# Designing a minibinder for MutT

The target is the DNA mismatch repair protein MutT from Rhizobiaceae.

Target sequence: MSDERLYRSAFADLVTVTGQILRGDCITQYAAICVRDHGDDVDILLITSRDTGRWVIPKGWGMRNKKAHQVARREAWEEAGVIGKVKKKPFGFYTYAKRLRGGGIVPAIVQVHLLHVHETRADFPELGQRVVRWFNPSEAASLVKEPELRSMVRQVPAYLNHR

Starting binder: MLDFFSAPPDEVELFVTMFADEDDDSVSATIYLRRRKVNGKPVYSALIYPDDDESAPLKEVTANTKEELIAALEEAVREL

Every structure here is predicted, and every verdict on binding is computed from those structures rather than measured.

## The first strand and the ends of the chain

Q: What happens when the starting binder takes two substitutions, leucine 2 to proline and phenylalanine 15 to alanine?

A: The design comes out ahead in the prediction. In the opening loop, Pro2 keeps leucine's contact with the target's Phe93 and adds Ile109. On the first strand, Ala15 preserves the packing against target Pro147 and Glu148 and the backbone hydrogen bonds to Thr95 and Glu148, so the ring appears dispensable. Either substitution could explain the gain. Both carry forward, making this design the incumbent, the best so far.

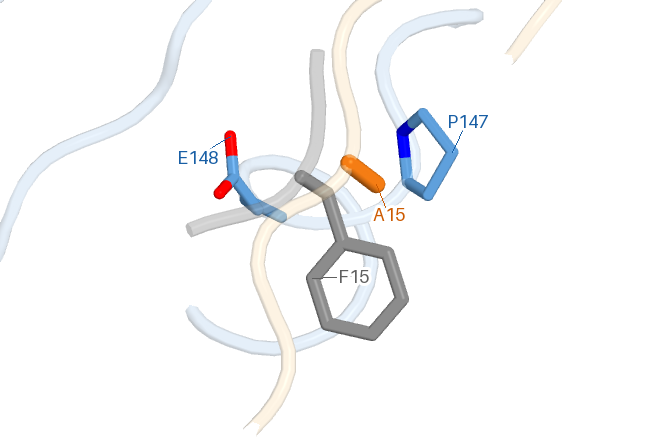
Phenylalanine 15 to alanine beside target Pro147 and Glu148, with the old side chain gray, the new one orange and target residues blue. Here and below, any dashes link polar atoms that lie close in one sampled model; the description keeps to bonds found in a majority of the models.

Q: How does the incumbent respond to glutamate 74 to aspartate with leucine 80 to valine?

A: The pair is predicted to be neutral and is not kept. Either acid in the binder's helix only grazes target Val15. At the chain's end, Val80 stays against the target's Phe11 and trades leucine's packing and backbone hydrogen bond with Arg8 for contact with Tyr7, apparently an even exchange.

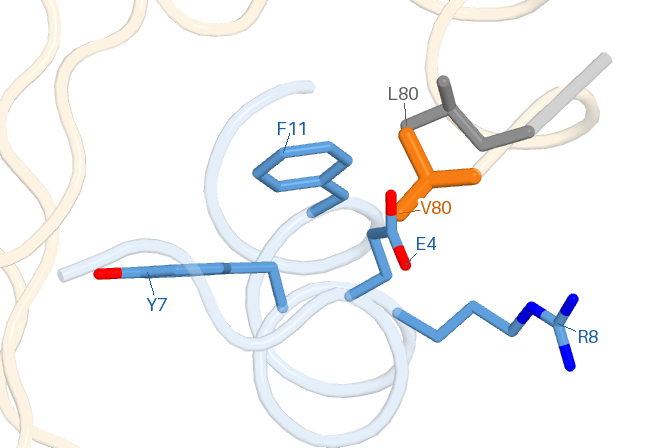
Leucine 80 to valine near target Glu4, Tyr7, Arg8 and Phe11, with the old binder laid onto the new pose.

Q: What about alanine 15 to threonine with leucine 58 to valine?

A: The modelled interaction gets weaker, so the incumbent stays. Thr15 retains the backbone hydrogen bonds but stops packing against target Glu148. On the fourth strand, Leu58 reaches the target's Tyr7 and Phe11, whereas the shorter valine makes no lasting contact. Either loss could be responsible.

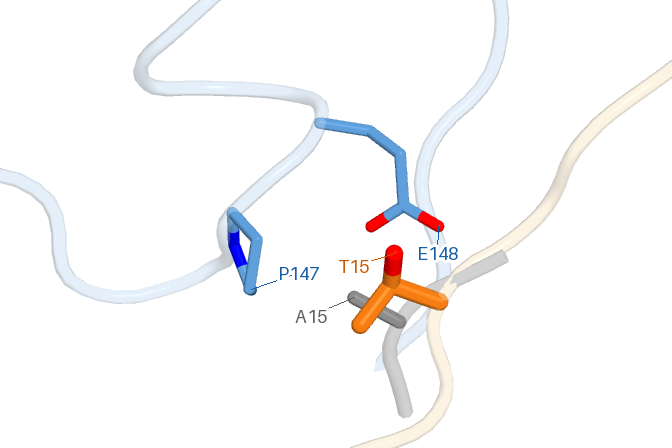
Alanine 15 to threonine, with target Pro147 and Glu148.

## The sheet and neighboring loops

Q: What follows from glutamate 13 to lysine with leucine 33 to glutamate?

A: The design is predicted to bind far worse and is dropped. No reliable pose emerges, so only the old contacts offer clues. Glu13 merely brushes target Glu148, but Leu33, on the second strand, rests against the target's Thr18 and Leu22. Putting a charge into that largely nonpolar contact is the likelier problem.

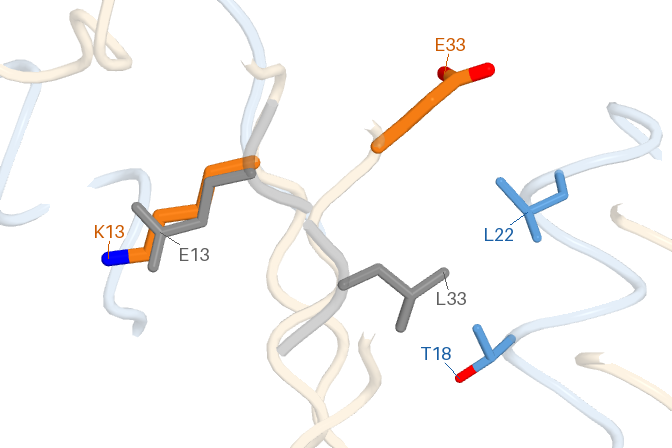
Leucine 33 to glutamate and glutamate 13 to lysine, laid onto the earlier design's pose, with target Thr18 and Leu22.

Q: How do phenylalanine 19 to proline and isoleucine 48 to leucine fare?

A: The design comes out far ahead in the prediction and becomes the incumbent, carrying both forward. In the loop after the first strand, Phe19 touches target Arg54, Tyr96 and Glu146 and forms a backbone hydrogen bond with Ala97; proline keeps only Arg54. On the third strand, Leu48 meets target Phe11 just as isoleucine does. Elsewhere, binder Phe5 gains target Ile21 and binder Val16 gains target Thr95, while other contacts lapse. The contacts alone do not explain so large a gain, though proline may stiffen the loop or leucine may fit better.

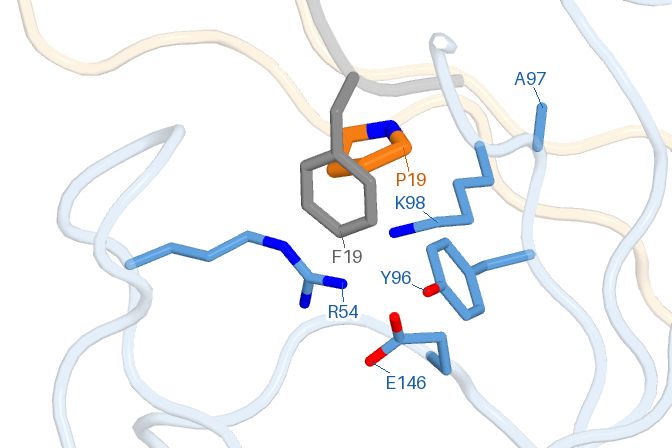
Phenylalanine 19 to proline, with target Arg54, Tyr96, Ala97, Lys98 and Glu146.

Q: What is the effect of serine 6 to threonine with methionine 18 to glutamate?

A: It is computed to be strongly unfavorable, and neither is kept. Position 6 has no steady hold on the target in either form. Met18, on the first strand, nestles among target Ala10, Asp13, Leu14, Ala97 and Ile105. Glutamate gains a salt bridge to Arg99 but loses Ala10 and Ile105 and approaches the like-charged Asp13. The bridge probably cannot repay the lost packing and the repulsion.

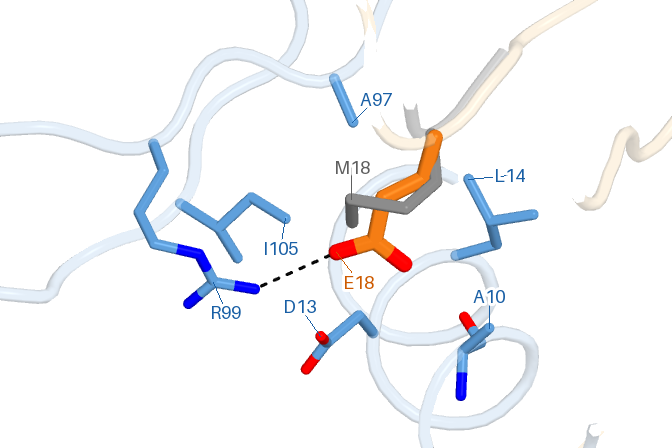
Methionine 18 to glutamate, with target Ala10, Asp13, Leu14, Ala97, Arg99 and Ile105.

Q: Where does phenylalanine 5 to methionine with leucine 48 to isoleucine leave the design?

A: It falls far behind in the prediction, and the incumbent stands. In the opening loop, Phe5 covers target Ile21 and Leu22, while methionine reaches only Leu22. Ile48 still touches target Phe11, but this reverses part of the earlier large gain, hinting that leucine's shape matters. The two effects cannot be separated here.

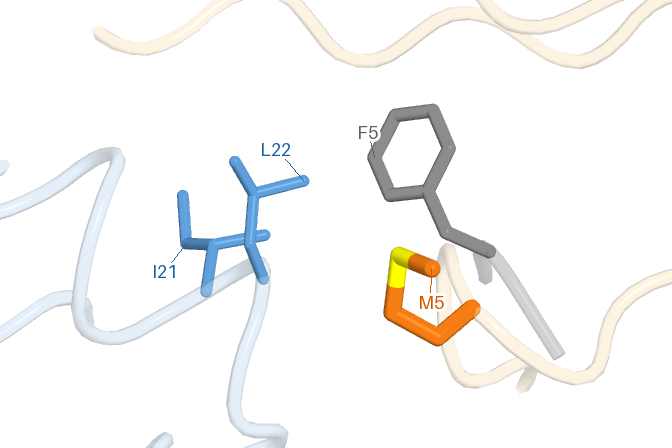
Phenylalanine 5 to methionine, with target Ile21 and Leu22.

Q: What if methionine 18 to glutamate is paired with alanine 29 to valine?

A: The modelled interaction gets much weaker, and the pair is discarded. Glu18 again bridges to target Arg99 while sitting near Asp13, and now packs only against Leu14. On the second strand, Ala29 touches just target Phe11; valine adds Tyr7, Ala10 and Leu14. Glu18 is a recurring suspect, though valine may also crowd the surface.

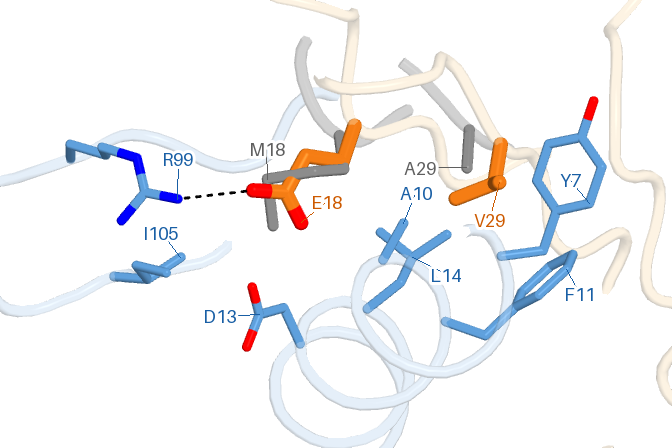
Methionine 18 to glutamate and alanine 29 to valine, with target Tyr7, Ala10, Phe11, Asp13, Leu14, Arg99 and Ile105.

## Along the target's N-terminal helix

Q: What comes of aspartate 3 to threonine with valine 27 to phenylalanine?

A: The pair is predicted to be deleterious and is left behind. Thr3 loses aspartate's glancing contact with target Ile21 and Gly24. In the loop before the second strand, Phe27 meets the same target residues as valine, Leu6 and Tyr7, so its bulk finds no new partner. Binder Leu33 also loses target Ile21, but the contacts offer no clear cause.

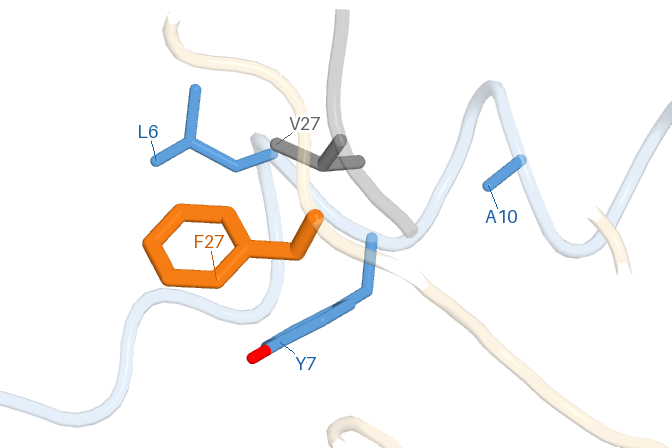
Valine 27 to phenylalanine, with target Leu6, Tyr7 and Ala10.

Q: How does the binder take valine 16 to leucine with alanine 29 to methionine?

A: It is predicted to bind much worse, so the incumbent remains. Val16 on the first strand touches target Leu14, Ile21 and Thr95; leucine keeps Ile21 but swaps the others for Val17 and Thr18. Met29 extends beyond target Phe11 to Tyr7 and Ala10. These larger side chains may push a close-fitting sheet out of position.

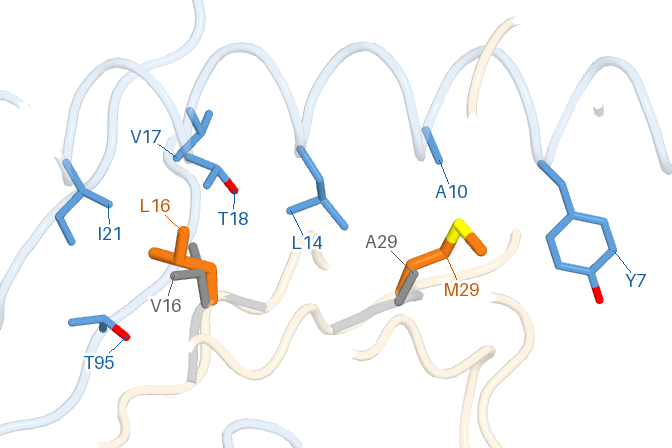
Valine 16 to leucine and alanine 29 to methionine, with target Tyr7, Ala10, Leu14, Val17, Thr18, Ile21 and Thr95.

Q: And leucine 14 to valine with tyrosine 49 to phenylalanine?

A: The prediction is essentially unchanged, and so is the incumbent. On the first strand, Val14 gives up target Ile21 but keeps Thr95, which may be enough. On the third strand, position 49 only skims target Phe11 with or without its hydroxyl.

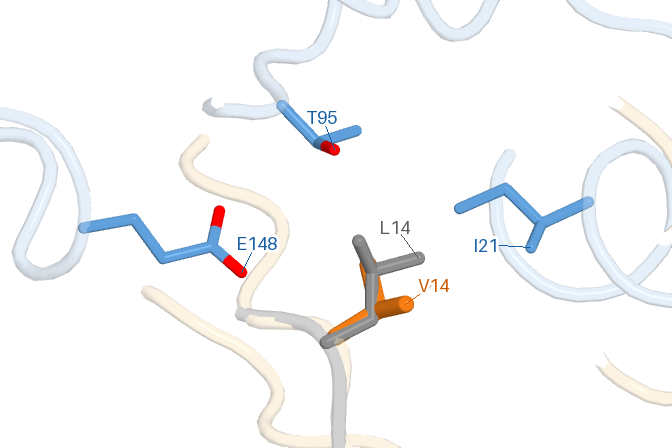
Leucine 14 to valine, with target Ile21, Thr95 and Glu148.

Q: What do alanine 29 to arginine and leucine 58 to phenylalanine do?

A: They are computed to be highly unfavorable together and are not adopted. Arg29 adds target Ala10 to Phe11, but brings a long, charged side chain to a nonpolar patch. Phe58 loses leucine's contact with target Phe11, as valine did. Every enlargement of Ala29 accompanies a large setback, suggesting limited room, although each comes with a second substitution.

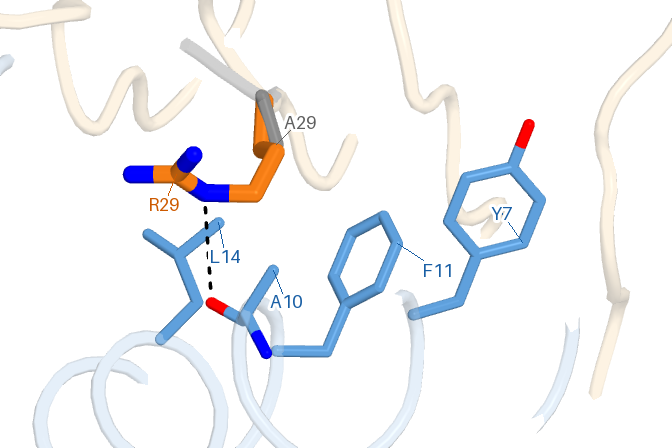
Alanine 29 to arginine, with target Tyr7, Ala10, Phe11 and Leu14.

Q: What is the result of methionine 1 to phenylalanine with valine 77 to glutamate?

A: The design comes out behind in the prediction and is set aside. Phe1 keeps target Phe93 and adds Ile109. In the binder's helix, Glu77 touches target Phe11 and Ala12 as valine does, but neither can balance its charge, a plausible cost. Binder Ile31 also loses target Phe11.

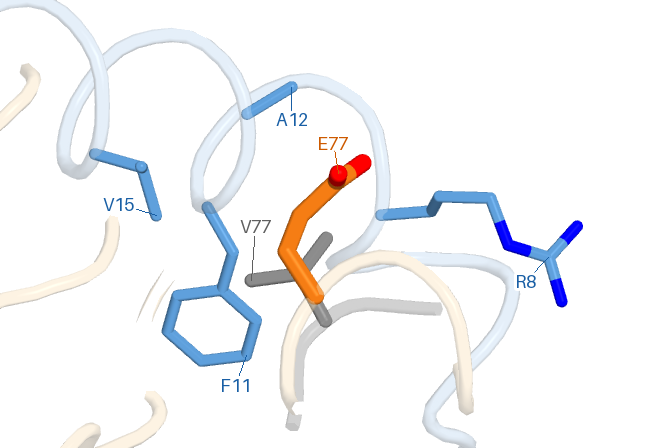
Valine 77 to glutamate, with target Arg8, Phe11, Ala12 and Val15.

## The rim and the sheet face

Q: What happens with glutamate 13 to glutamine and glutamate 54 to lysine?

A: The pair is predicted to be neutral, leaving the incumbent in place. Gln13, like glutamate, hardly meets target Glu148. Lys54 loses its loop's salt bridge to target Arg150, which suggests that this bridge contributes little, perhaps because water competes for the charges.

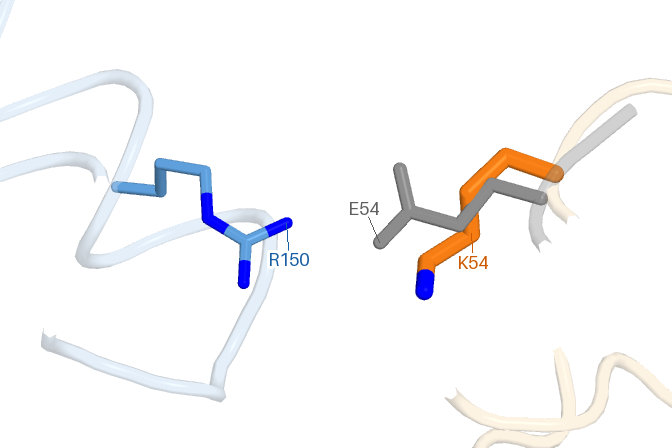
Glutamate 54 to lysine, with target Arg150.

Q: How about leucine 14 to alanine with isoleucine 31 to alanine?

A: The modelled interaction weakens, and neither carries forward. Ala14 loses target Ile21 and also Thr95, which valine retained. On the second strand, Ala31 keeps target Leu14 but no longer reaches Phe11. Trimming both side chains probably leaves gaps in the nonpolar packing.

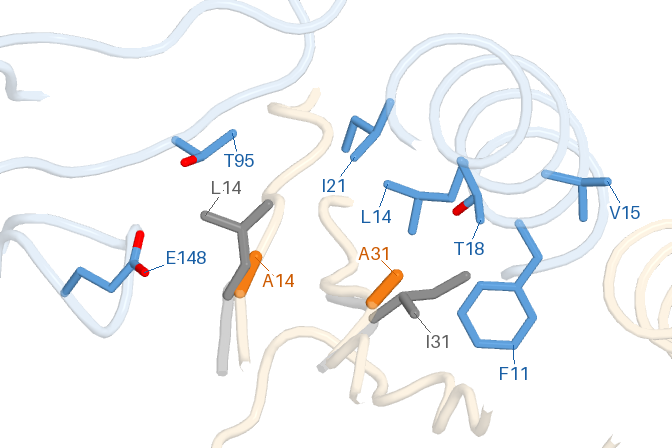
Isoleucine 31 to alanine and leucine 14 to alanine, with target Phe11, Leu14, Val15, Thr18, Ile21, Thr95 and Glu148.

Q: What follows from threonine 30 to tyrosine with tyrosine 32 to methionine?

A: The design is predicted to bind far worse and is not retained. Both original side chains, on the second strand, lie against the target's Pro147. Tyr30 instead just grazes target Phe11 and Leu14, and Met32 finds no stable partner. Losing this grip on the proline, whose ring pairs well with aromatics, may explain the drop.

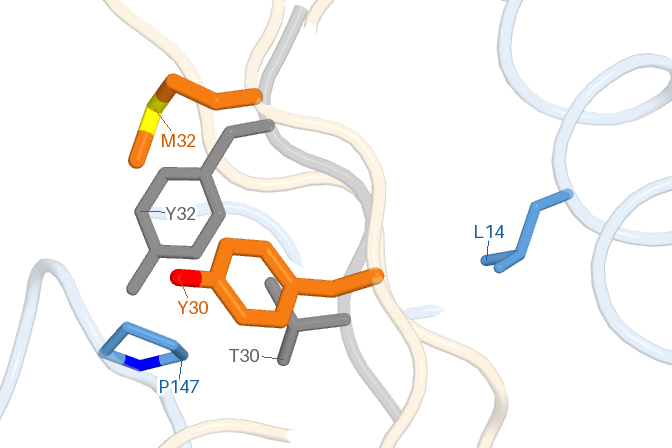
Threonine 30 to tyrosine and tyrosine 32 to methionine, with target Leu14 and Pro147.

Q: What is the effect of phenylalanine 5 to isoleucine with alanine 20 to serine?

A: The modelled interaction is about as strong as before, so the incumbent stays. Loop position 20 only brushes target Thr52 and Arg54 either way. Ile5 keeps target Leu22 and loses Ile21, just as methionine did. That loss alone therefore seems insufficient to explain the earlier setback, shifting suspicion toward Ile48.

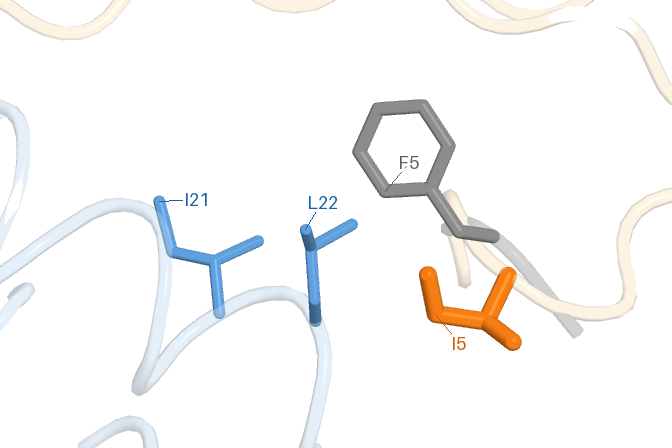
Phenylalanine 5 to isoleucine, with target Ile21 and Leu22.

## What the target wants from a binder

The best design overall carries leucine 2 to proline, phenylalanine 15 to alanine, phenylalanine 19 to proline and isoleucine 48 to leucine. It is predicted to bind far better than the starting binder, with a confidently modelled interface.

Final binder: MPDFFSAPPDEVELAVTMPADEDDDSVSATIYLRRRKVNGKPVYSALLYPDDDESAPLKEVTANTKEELIAALEEAVREL

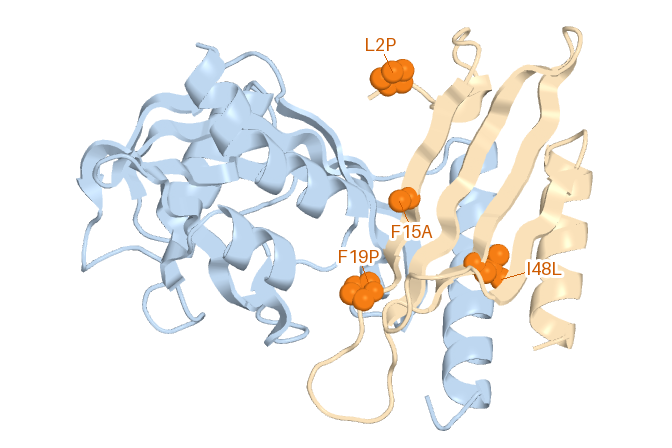
The final complex, with the target pale blue, the binder pale orange and side chains that differ from the start as orange spheres.

Because the substitutions come in pairs, single-position preferences are inferences. The predictions favor close-fitting nonpolar side chains along the target's N-terminal helix. Around target Phe11, that means a small binder Ala29, the aliphatic Ile31 and Val77, and leucines at 48 and 58. Farther along, binder Val16 and Leu33 meet target Ile21, while Met18 lies between the helix and the target's sheet.

Beside the helix, the predictions favor binder Ala15, Thr30 and Tyr32 against target Pro147, along with Pro2 and Pro19 in the binder's loops. In the final model, binder Thr17 also forms backbone hydrogen bonds with target Thr95 and Ala97. Binder positions 5 and 14 appear to accept isoleucine and valine respectively, and the salt bridge to target Arg150 looks optional.

The predictions argue against charge at binder positions 18, 33 and 77, extra bulk at 16 and 29, and trimming 14 and 31 together to alanine. They favor a side chain that suits its surroundings over one that merely touches more of the target.